# Mutating a nanobody against the hydrogenase chaperone HybE

The target is HybE, a [NiFe]-hydrogenase assembly chaperone from Sutterellaceae.

Target sequence: MAKTTSISDDEPIRFEKKPRQKVRIRVFKTSPQKYFEEGFRKIAATRMKGVPICNPRLTVSSVPFRRVDGQWVGGVVTPWSLLVIRACGNPETWTNIAETKIKGVELPGGEFSFMGVVDPELGVYQSCSLLSPTWEIGDQPTAEAVVQISLDTMLSPPDPNKKEPEPELGEPLTPQKPLSEIPEKMTRRQIVIRAVEAPDAGRR

Starting nanobody, numbered sequentially along the chain: DVQLQESGGGLVQAGGSLRLSCAASGSLSIFYIVGWWRQAPGKEREFVARIESDGSITLADSVKGRFTISIDSAENTLALQMNRLKPEDTAVYYCFAFRLFVYWGQGTQVTVSS

The two are predicted to dock like this:
């Protein structure tokens, strides 16, 4: 018998773009460190609980948030991502990024890509990934050190005379680039038969 | 919020082929990992295949050499080509995408008759 695919194989899936609801941006007059740490902890216990992407050696924590040009910038460790968070401290100078949009943000260390987030637990903020997923991180102190050092580098003007250091524990991570930077060669790689056996890291 | 929708499931005889497709409400290019998981009745969700942001492709051992995962950037879809299907491939197949959080599709049923 000939193999049969469902009639829906050829149907285009369409998503209607709905009018954006007005979203109030929370303004943090003091450090939002505890707010984000507690919110991510709640997320880890609910919608991210048991998700195979999560690194079981890590728990939610954060490093101190700093004021940068009137806004808050800080680092958060989660079992699934090492993040830099930008949150509103001064609404008069806040440059918003719409949900799921990515925009360059000027920080003392250069321009970094942030994604706009609208979250039911955390509200409106901006997120930059240092590492997603976190599978290669072996323990909590390492995760926290990487986040702290990376944040410090992002918030420090570059030194053109500084040599790239030799590999050391706690070296800063370059913020991660999403799939949009995968070259067209990916299509050719997908055609090539893969002989490499790789374990399922998402279950470990 | 990001929405994912699978299509292409159905009933097929052992040895046959199916191609699953996953559409996203936003660009797939914003994610760090996209891929496929499956769940057979009474079993836990099982990894099938993924693509990471550096272009790396990982397949579960049970599907290597039979399944191929790809992205169609022009159509903004993720695909899973499934060849030489076996009855143990019977499951609901879920598209997933990861950036900041994991987003799951609703699933599409694949049934492989012996």
């Amino acid at each position: 018998m000939a193999k049969t695919t469902s009639i829906s194989d050829d149907e285009p899936i369409r998503f209607e773009k709905k009018p954006r609801q007005k979203v109030r941006i929370r303004v943090f007059k003091t450090s939002p460190q505890k707010y984000f740490e507690e919110g991510f902890r709640k997320i880890a216990a609910t919608r991210m609980k048991g998700v195979p992407i999560c690194n079981p050696r890590l728990t939610v924590s954060s490093v101190p948030f700093r004021r940068v040009d009137g806004q808050w910038v800080g680092g958060v460790v989660t079992p699934w991502s090492l993040l830099v968070i930008r949150a509103c401290g001064n609404p008069e100078t806040w440059t918003n990024i719409a949900e799921t949009k990515i925009k360059g943000v000027e920080l003392p260390g250069g321009e970094f890509s942030f994604m706009g987030v609208v979250d039911p637990e955390l509200g409106v903020y901006q997120s930059c990934s240092l590492l997603s997923p976190t599978w290669e991180i072996g323990d909590q102190p390492t995760a926290e050190a990487v986040v702290q050092i990376s944040l410090d580098t992002m918030l420090s003007p570059p030194d053109p005379n500084k040599k790239e250091p030799e590999p050391e524990l706690g070296e800063p991570l370059t913020p991660q680039k999403p799939l949009s930077e995968i070259p067209e060669k990916m299509t050719r790689r997908q055609i090539v038969i893969r002989a490499v056996e790789a374990p399922d890291a998402g279950r470990r | 919020d990001v929405q994912l929708q699978e299509s292409g499931g159905g009933l097929v005889q052992a040895g046959g082929s199916l191609r699953l497709s996953c559409a996203a409400s936003g660009s797939l290019s914003i994610f760090y990992i996209v891929g496929w998981w499956r769940q057979a009745p009474g079993k836990e969700r099982e990894f099938v295949a993924r693509i990471e942001s550096d272009g790396s492709i990982t397949l579960a051992d049970s599907v290597k050499g039979r399944f191929t995962i790809s992205i169609d950037s022009a159509e903004n879809t993720l695909a899973l080509q499934m060849n030489r299907l076996k009855p143990e491939d019977t499951a609901v197949y879920y598209c997933f995408a990861f950036r900041l959080f994991v987003y799951w599709g609703q699933g599409t049923q694949v049934t492989v008759s012996s």

Every structure here is computed, and every verdict on binding is a prediction from a modeled interface score, not a measurement.

## 1. What does R50W/S53T do to the starting design?

Both positions lie in the binder's CDR2, where Arg50 rests against target Trp135 and Ser53 against target Pro178 and Leu179.

The result is a predicted gain, and this variant becomes the incumbent. The pose shifts, with Trp50 touching target Ile53 as well as Trp135, while Thr53 finds no lasting partner. An aromatic ring may suit that nonpolar patch, though neither mutation is tested alone.

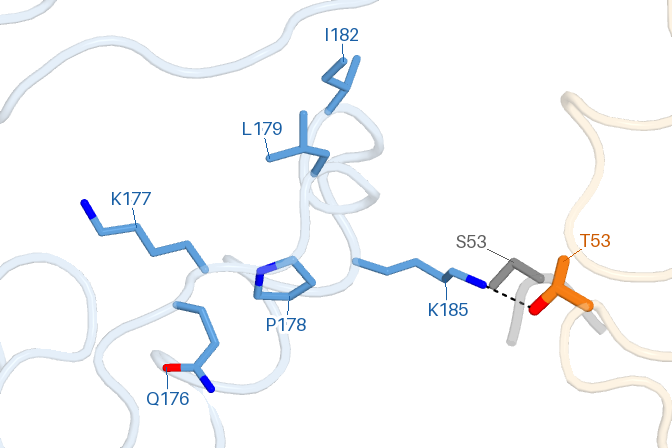
S53T near target Pro178, Leu179 and Ile182, with the old side chain gray, the new one orange and target residues blue. Only one of the repeated predictions is pictured each time, with dashes for its possible hydrogen bonds; only those that persist from model to model count as bonds in the text.

## 2. How does L100K/V102P fare?

In CDR3, Leu100 touches target Leu83, Met115 and Val117 and forms a backbone hydrogen bond to Trp80. Binder Val102 lies against target Met48 and Val51.

The variant scores far below the incumbent and yields no reliable complex. Proline may distort the loop, or lysine may be poorly accommodated.

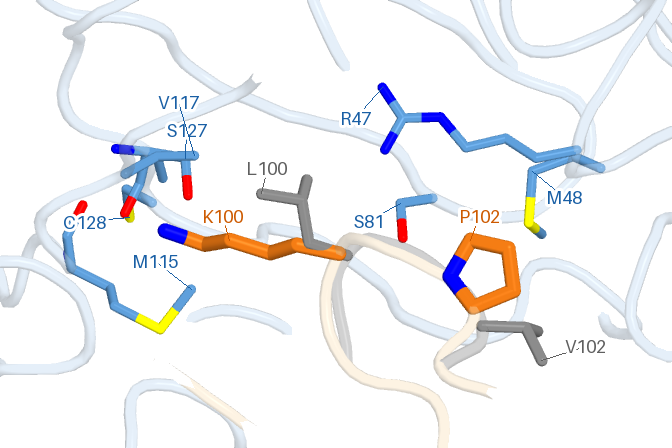
L100K/V102P laid onto the earlier pose, near target Met48, Met115 and Val117.

## 3. What happens with Y32E/I33W?

In CDR1, Tyr32 meets target Ser129 and Ser132, and Ile33 meets target Ile53, Pro133 and Trp135.

A large predicted loss follows. In a shifted pose, Glu32 only grazes the serines and Trp33 misses Trp135. Binder Trp50 also loses target Trp135, and binder Phe98 loses Pro133, suggesting that the bulky new ring displaces its neighbors.

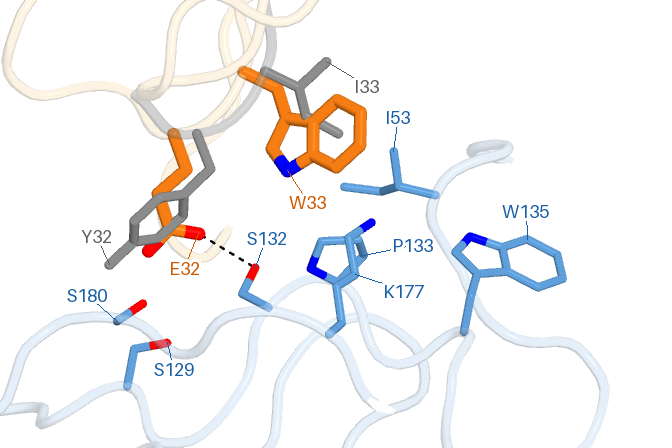
Y32E/I33W beside target Ser129, Ser132, Pro133 and Trp135.

## 4. What comes of Y32W/F98L?

Binder Tyr32 sits by target Ser129 and Ser132, while Phe98 in CDR3 nestles among target Ile53, Trp80, Ser132 and Pro133.

By the score, this variant is far inferior, and its placement is uncertain. Leucine may fill the space less well than a flat ring, or tryptophan may crowd the serines.

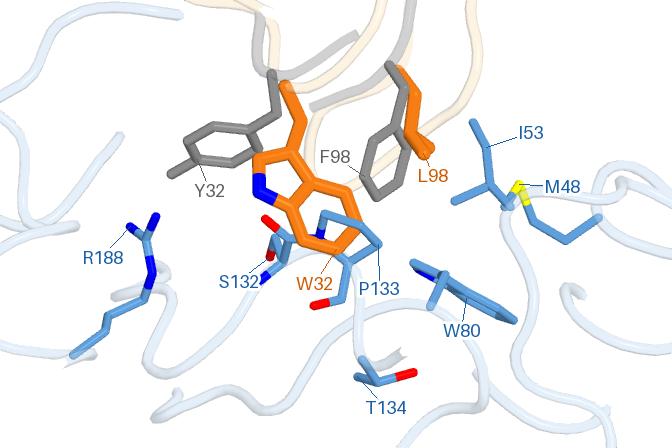
Y32W/F98L overlaid on the earlier pose, with target Ile53, Trp80, Ser132 and Pro133.

## 5. Where does I33A/L100Y lead?

Binder Ile33 contacts target Ile53, Pro133 and Trp135. Binder Leu100 lies against target Leu83, Met115 and Val117.

It leads to a large predicted loss, with no dependable pose. Alanine probably gives up useful nonpolar surface, and tyrosine asks for more room than leucine.

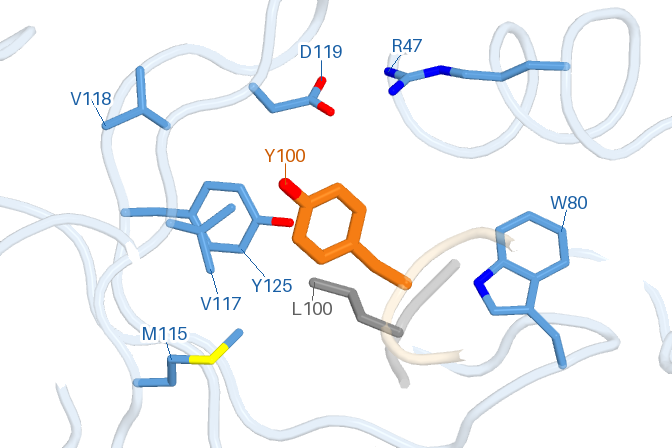
L100Y near target Trp80, Met115, Val117 and Tyr125.

## 6. And I33V/L100Y?

The same binder residues, Ile33 by target Pro133 and Leu100 by target Val117, change again, now with valine at 33.

This variant scores below the incumbent, though less severely. In a shifted pose, Val33 keeps target Ile53 and Pro133 but loses Trp135. Tyr100 retains the Trp80 backbone bond and trades Leu83 for Ser127. Only position 33 differs from the previous variant, so valine is preferred to alanine here, probably because it preserves more packing.

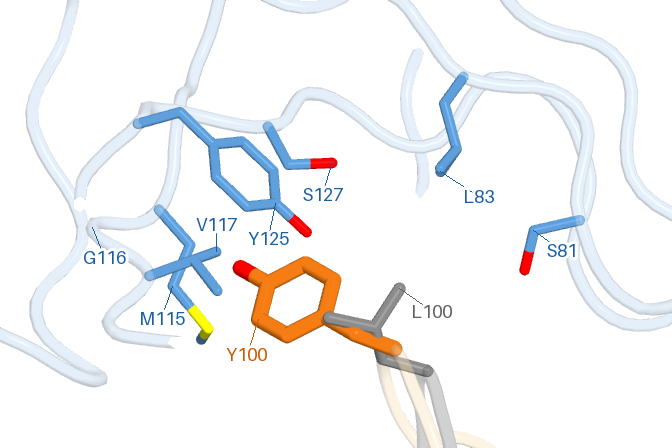
L100Y among target Leu83, Met115, Val117 and Ser127.

## 7. What is the effect of F98I/F101L?

In CDR3, Phe98 touches target Ile53, Trp80, Ser132 and Pro133. Binder Phe101 reaches target Phe40 and Ile43 on a helix, plus Met48, Trp80 and Asp119.

The score falls far below the incumbent's, and no convincing complex emerges. Both replacements are hydrophobic, so ring size or shape seems to matter at one or both sites.

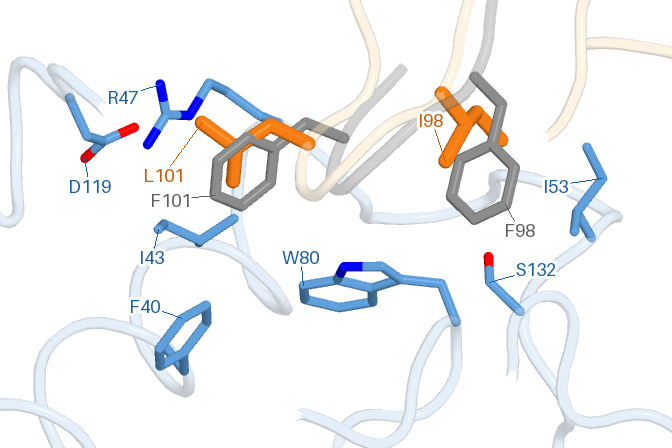
F98I/F101L with target Phe40, Ile43, Ile53 and Trp80.

## 8. How does Y32E/W50R compare?

Binder Tyr32 rests on target Ser129 and Ser132. Binder Trp50, against target Ile53 and Trp135, reverts to arginine.

The two designs score about level, and the incumbent stays. The pose shifts, Glu32 hydrogen-bonds to both serines, and Arg50 touches only Trp135. A carboxylate can suit these hydroxyls, which points toward I33W as the trouble in variant 3, although the present mutations could offset each other.

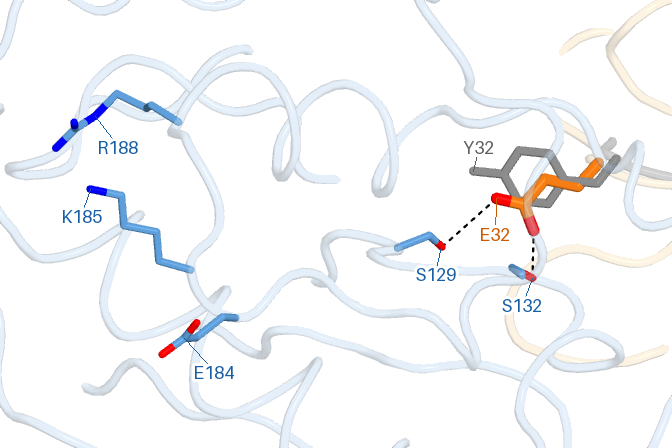
Y32E beside target Ser129 and Ser132.

## 9. What does E52D/V102P bring?

Glu52 in CDR2 only brushes target Trp135, whereas binder Val102 sits against target Met48 and Val51.

It brings a large predicted loss and no trustworthy pose. Shortening a marginal residue seems the milder change, so suspicion falls on proline, shared with variant 2, which restricts the backbone and removes its amide hydrogen.

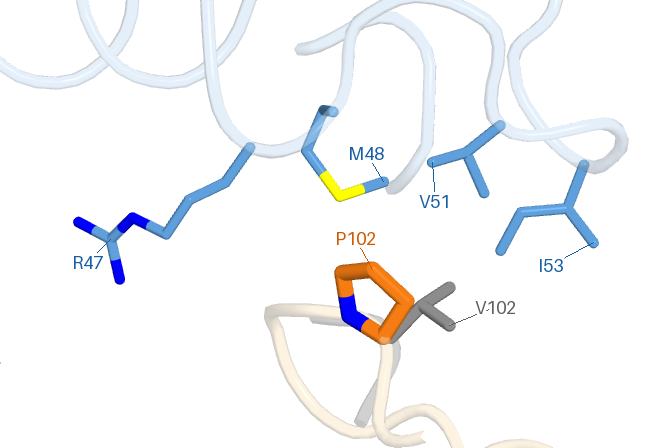
V102P near target Met48, Val51 and Ile53.

## 10. What about E52V/L100K?

Binder Glu52 has just its faint contact with target Trp135, and binder Leu100 covers target Leu83, Met115 and Val117.

The variant is far inferior by the score and cannot be placed with confidence. Both Lys100 variants fare this way, hinting that a long, positive side chain fits poorly, but each carries another mutation.

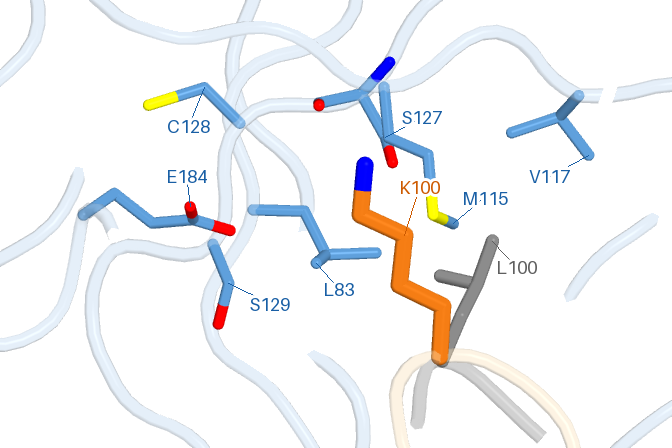
L100K superimposed on the earlier pose, near target Leu83, Met115 and Val117.

## 11. How does F31S/L100E turn out?

Phe31 in CDR1 has no persistent target contact in the incumbent. Binder Leu100 has its nonpolar contacts and its backbone bond to target Trp80.

This variant scores above the incumbent and replaces it. The pose shifts, Ser31 makes no stable contact, and Glu100 keeps the Trp80 bond while packing only against Val117. These contacts do not explain the gain, but they show that position 100 need not be hydrophobic.

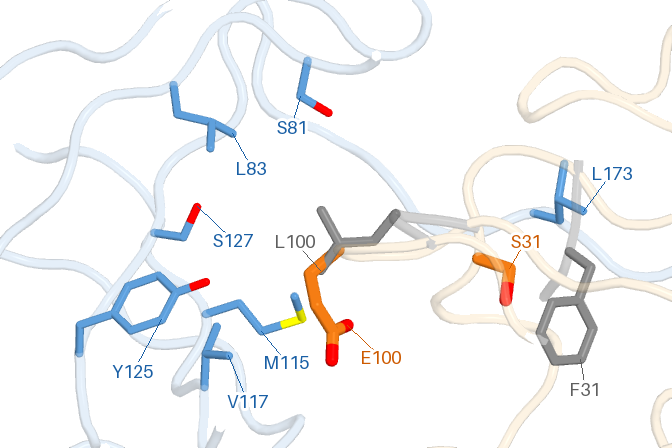
F31S/L100E with target Leu83, Met115, Val117 and Leu173.

## 12. What follows from S29Y/W50P?

Ser29 in CDR1 holds no regular contact, and Trp50 in CDR2 now touches only target Ile53.

A predicted gain makes this the new incumbent. In a shifted pose, Tyr29 packs against target Ser180 and forms backbone hydrogen bonds with Leu179 and Ser180, while Pro50 has no steady partner. Binder Tyr32 gains target Lys177, and framework Trp37 and Arg45 gain target Val51 and Pro52, respectively. The pair may let CDR1 and the framework settle closer.

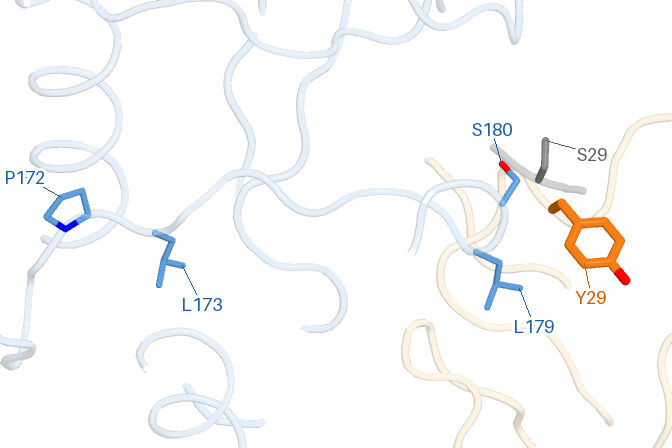
S29Y beside target Leu173, Leu179 and Ser180.

## 13. What does I30L/F101T change?

Ile30 in CDR1 touches target Thr100. Binder Phe101 sits among target Phe40, Ile43, Met48 and Trp80.

The variant scores far below the incumbent. Leu30 keeps its contact as the pose shifts, but Thr101 merely skims the pocket. Binder Glu100 loses target Met115, and binder Val102 loses Ile53. Small, polar threonine probably leaves the pocket underfilled.

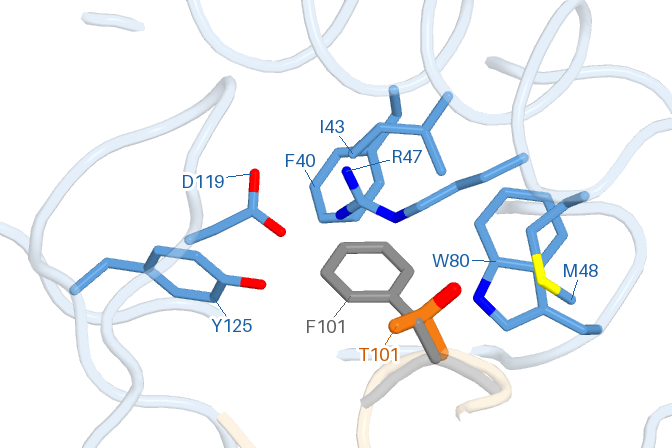
F101T amid target Phe40, Ile43, Met48 and Trp80.

## 14. How is F98R/F101N received?

Binder Phe98 and Phe101 both contact target Trp80, the former also reaching Ile53 and Pro133, the latter Phe40 and Met48.

The predicted loss is large, with no credible pose. Charged and polar groups are costly to bury on such nonpolar surfaces, and the rings' packing is probably lost too.

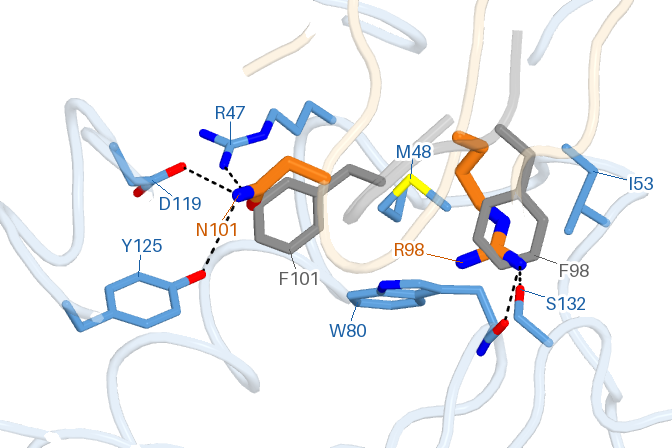
F98R/F101N near target Met48, Ile53, Trp80 and Ser132.

## 15. What results from S31V/V34Y?

In the incumbent's CDR1, Ser31 now forms a backbone-to-backbone hydrogen bond with target Leu179, and Val34 leans on the same leucine.

By the score, the variant is far inferior. It docks differently, with neither new residue holding a contact. Branched valine or bulky tyrosine may disturb CDR1's fit against that target loop.

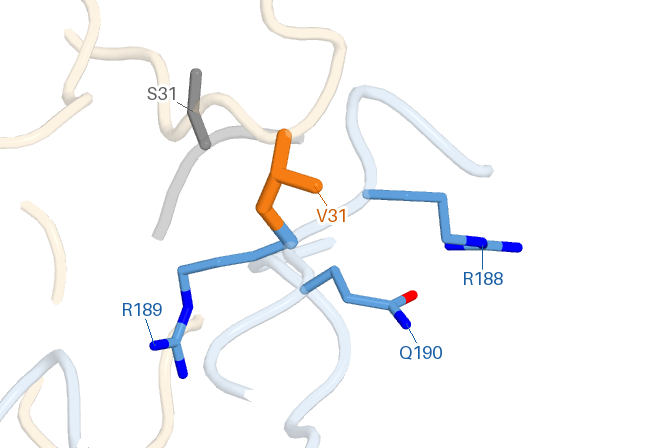
S31V with the old binder laid onto the new pose, near target Arg188, Arg189 and Gln190.

## 16. Where does S31E/I33L stand?

Binder Ser31 bonds to the backbone of target Leu179, while binder Ile33 rests on target Pro133 and Trp135.

It stands far below the incumbent in score. The pose shifts, Glu31 only grazes target Arg188, and Leu33 loses Trp135. Binder Tyr29 loses its Leu179 bond, and framework Gln5 and Ala23 lose target Ile13 and Phe15, respectively. A local change in CDR1 appears to loosen a wider area.

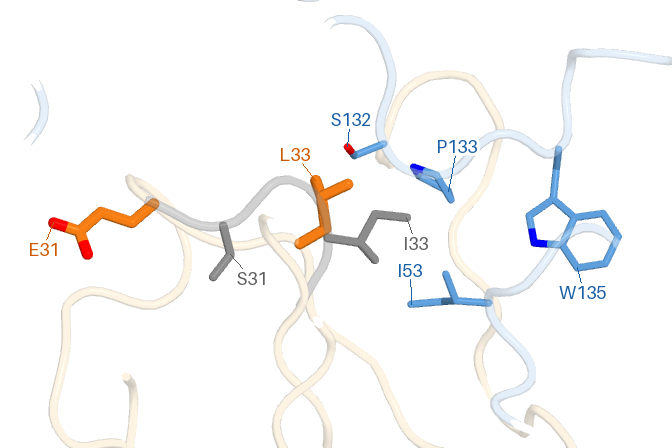
S31E/I33L near target Ile53, Pro133 and Trp135.

## 17. What does S31V/T53M yield?

Binder Ser31 has its backbone bond to target Leu179, and Thr53 in CDR2 now touches target Ile182.

It yields a large predicted loss. The binder adopts another pose, where Val31 scarcely touches target Ile13 and Met53 has no lasting contact. Both Val31 variants dock differently, suggesting that this pose favors serine, though valine is never tested alone.

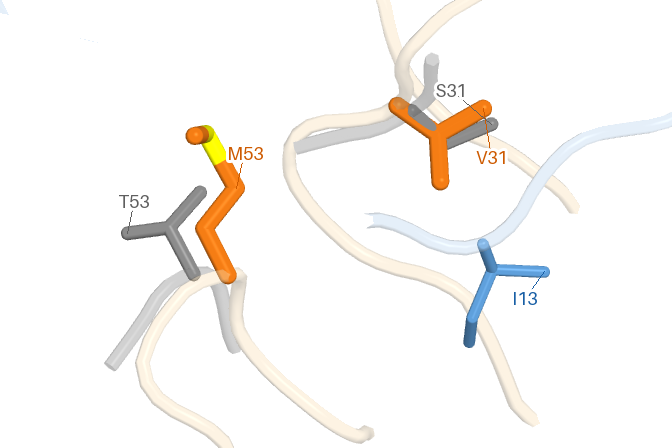
S31V/T53M with the old binder laid onto the new pose, near target Ile13.

## What does this target want from a binder?

The best design is variant 12, carrying S29Y/F31S/R50P/S53T/L100E. It scores far above the start, with a confidently modeled interface.

Final sequence: DVQLQESGGGLVQAGGSLRLSCAASGSLYISYIVGWWRQAPGKEREFVAPIETDGSITLADSVKGRFTISIDSAENTLALQMNRLKPEDTAVYYCFAFREFVYWGQGTQVTVSS

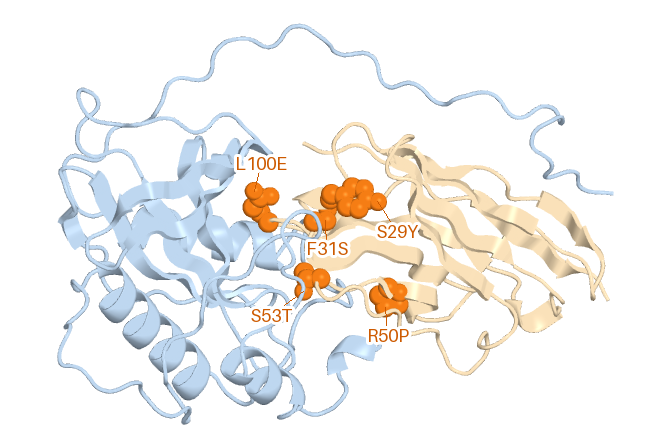
The final complex, with the target pale blue, the binder pale orange and side chains that differ from the start as orange spheres.

The predictions favor a CDR3 with phenylalanines at 98 and 101, packed around target Trp80, and valine at 102 against target Met48 and Val51. Position 100 keeps its backbone bond to Trp80 with either leucine or glutamate.

In CDR1, they favor isoleucine at 33 against target Pro133 and Trp135, with Tyr29 and Ser31 bonding to the target backbone around Leu179 and Val34 packing on that leucine. Position 32 can meet the target serines with tyrosine or, in one setting, glutamate. Position 50 accepts very different side chains, while the framework adds packing on target Ile13, Phe15, Val51 and Pro52.

The predictions disfavor replacing either CDR3 phenylalanine, reshaping Ile33, or introducing Lys100, Tyr100, Pro102, Val31 or Glu31. Since all mutations come in pairs, these preferences rest mainly on recurring patterns.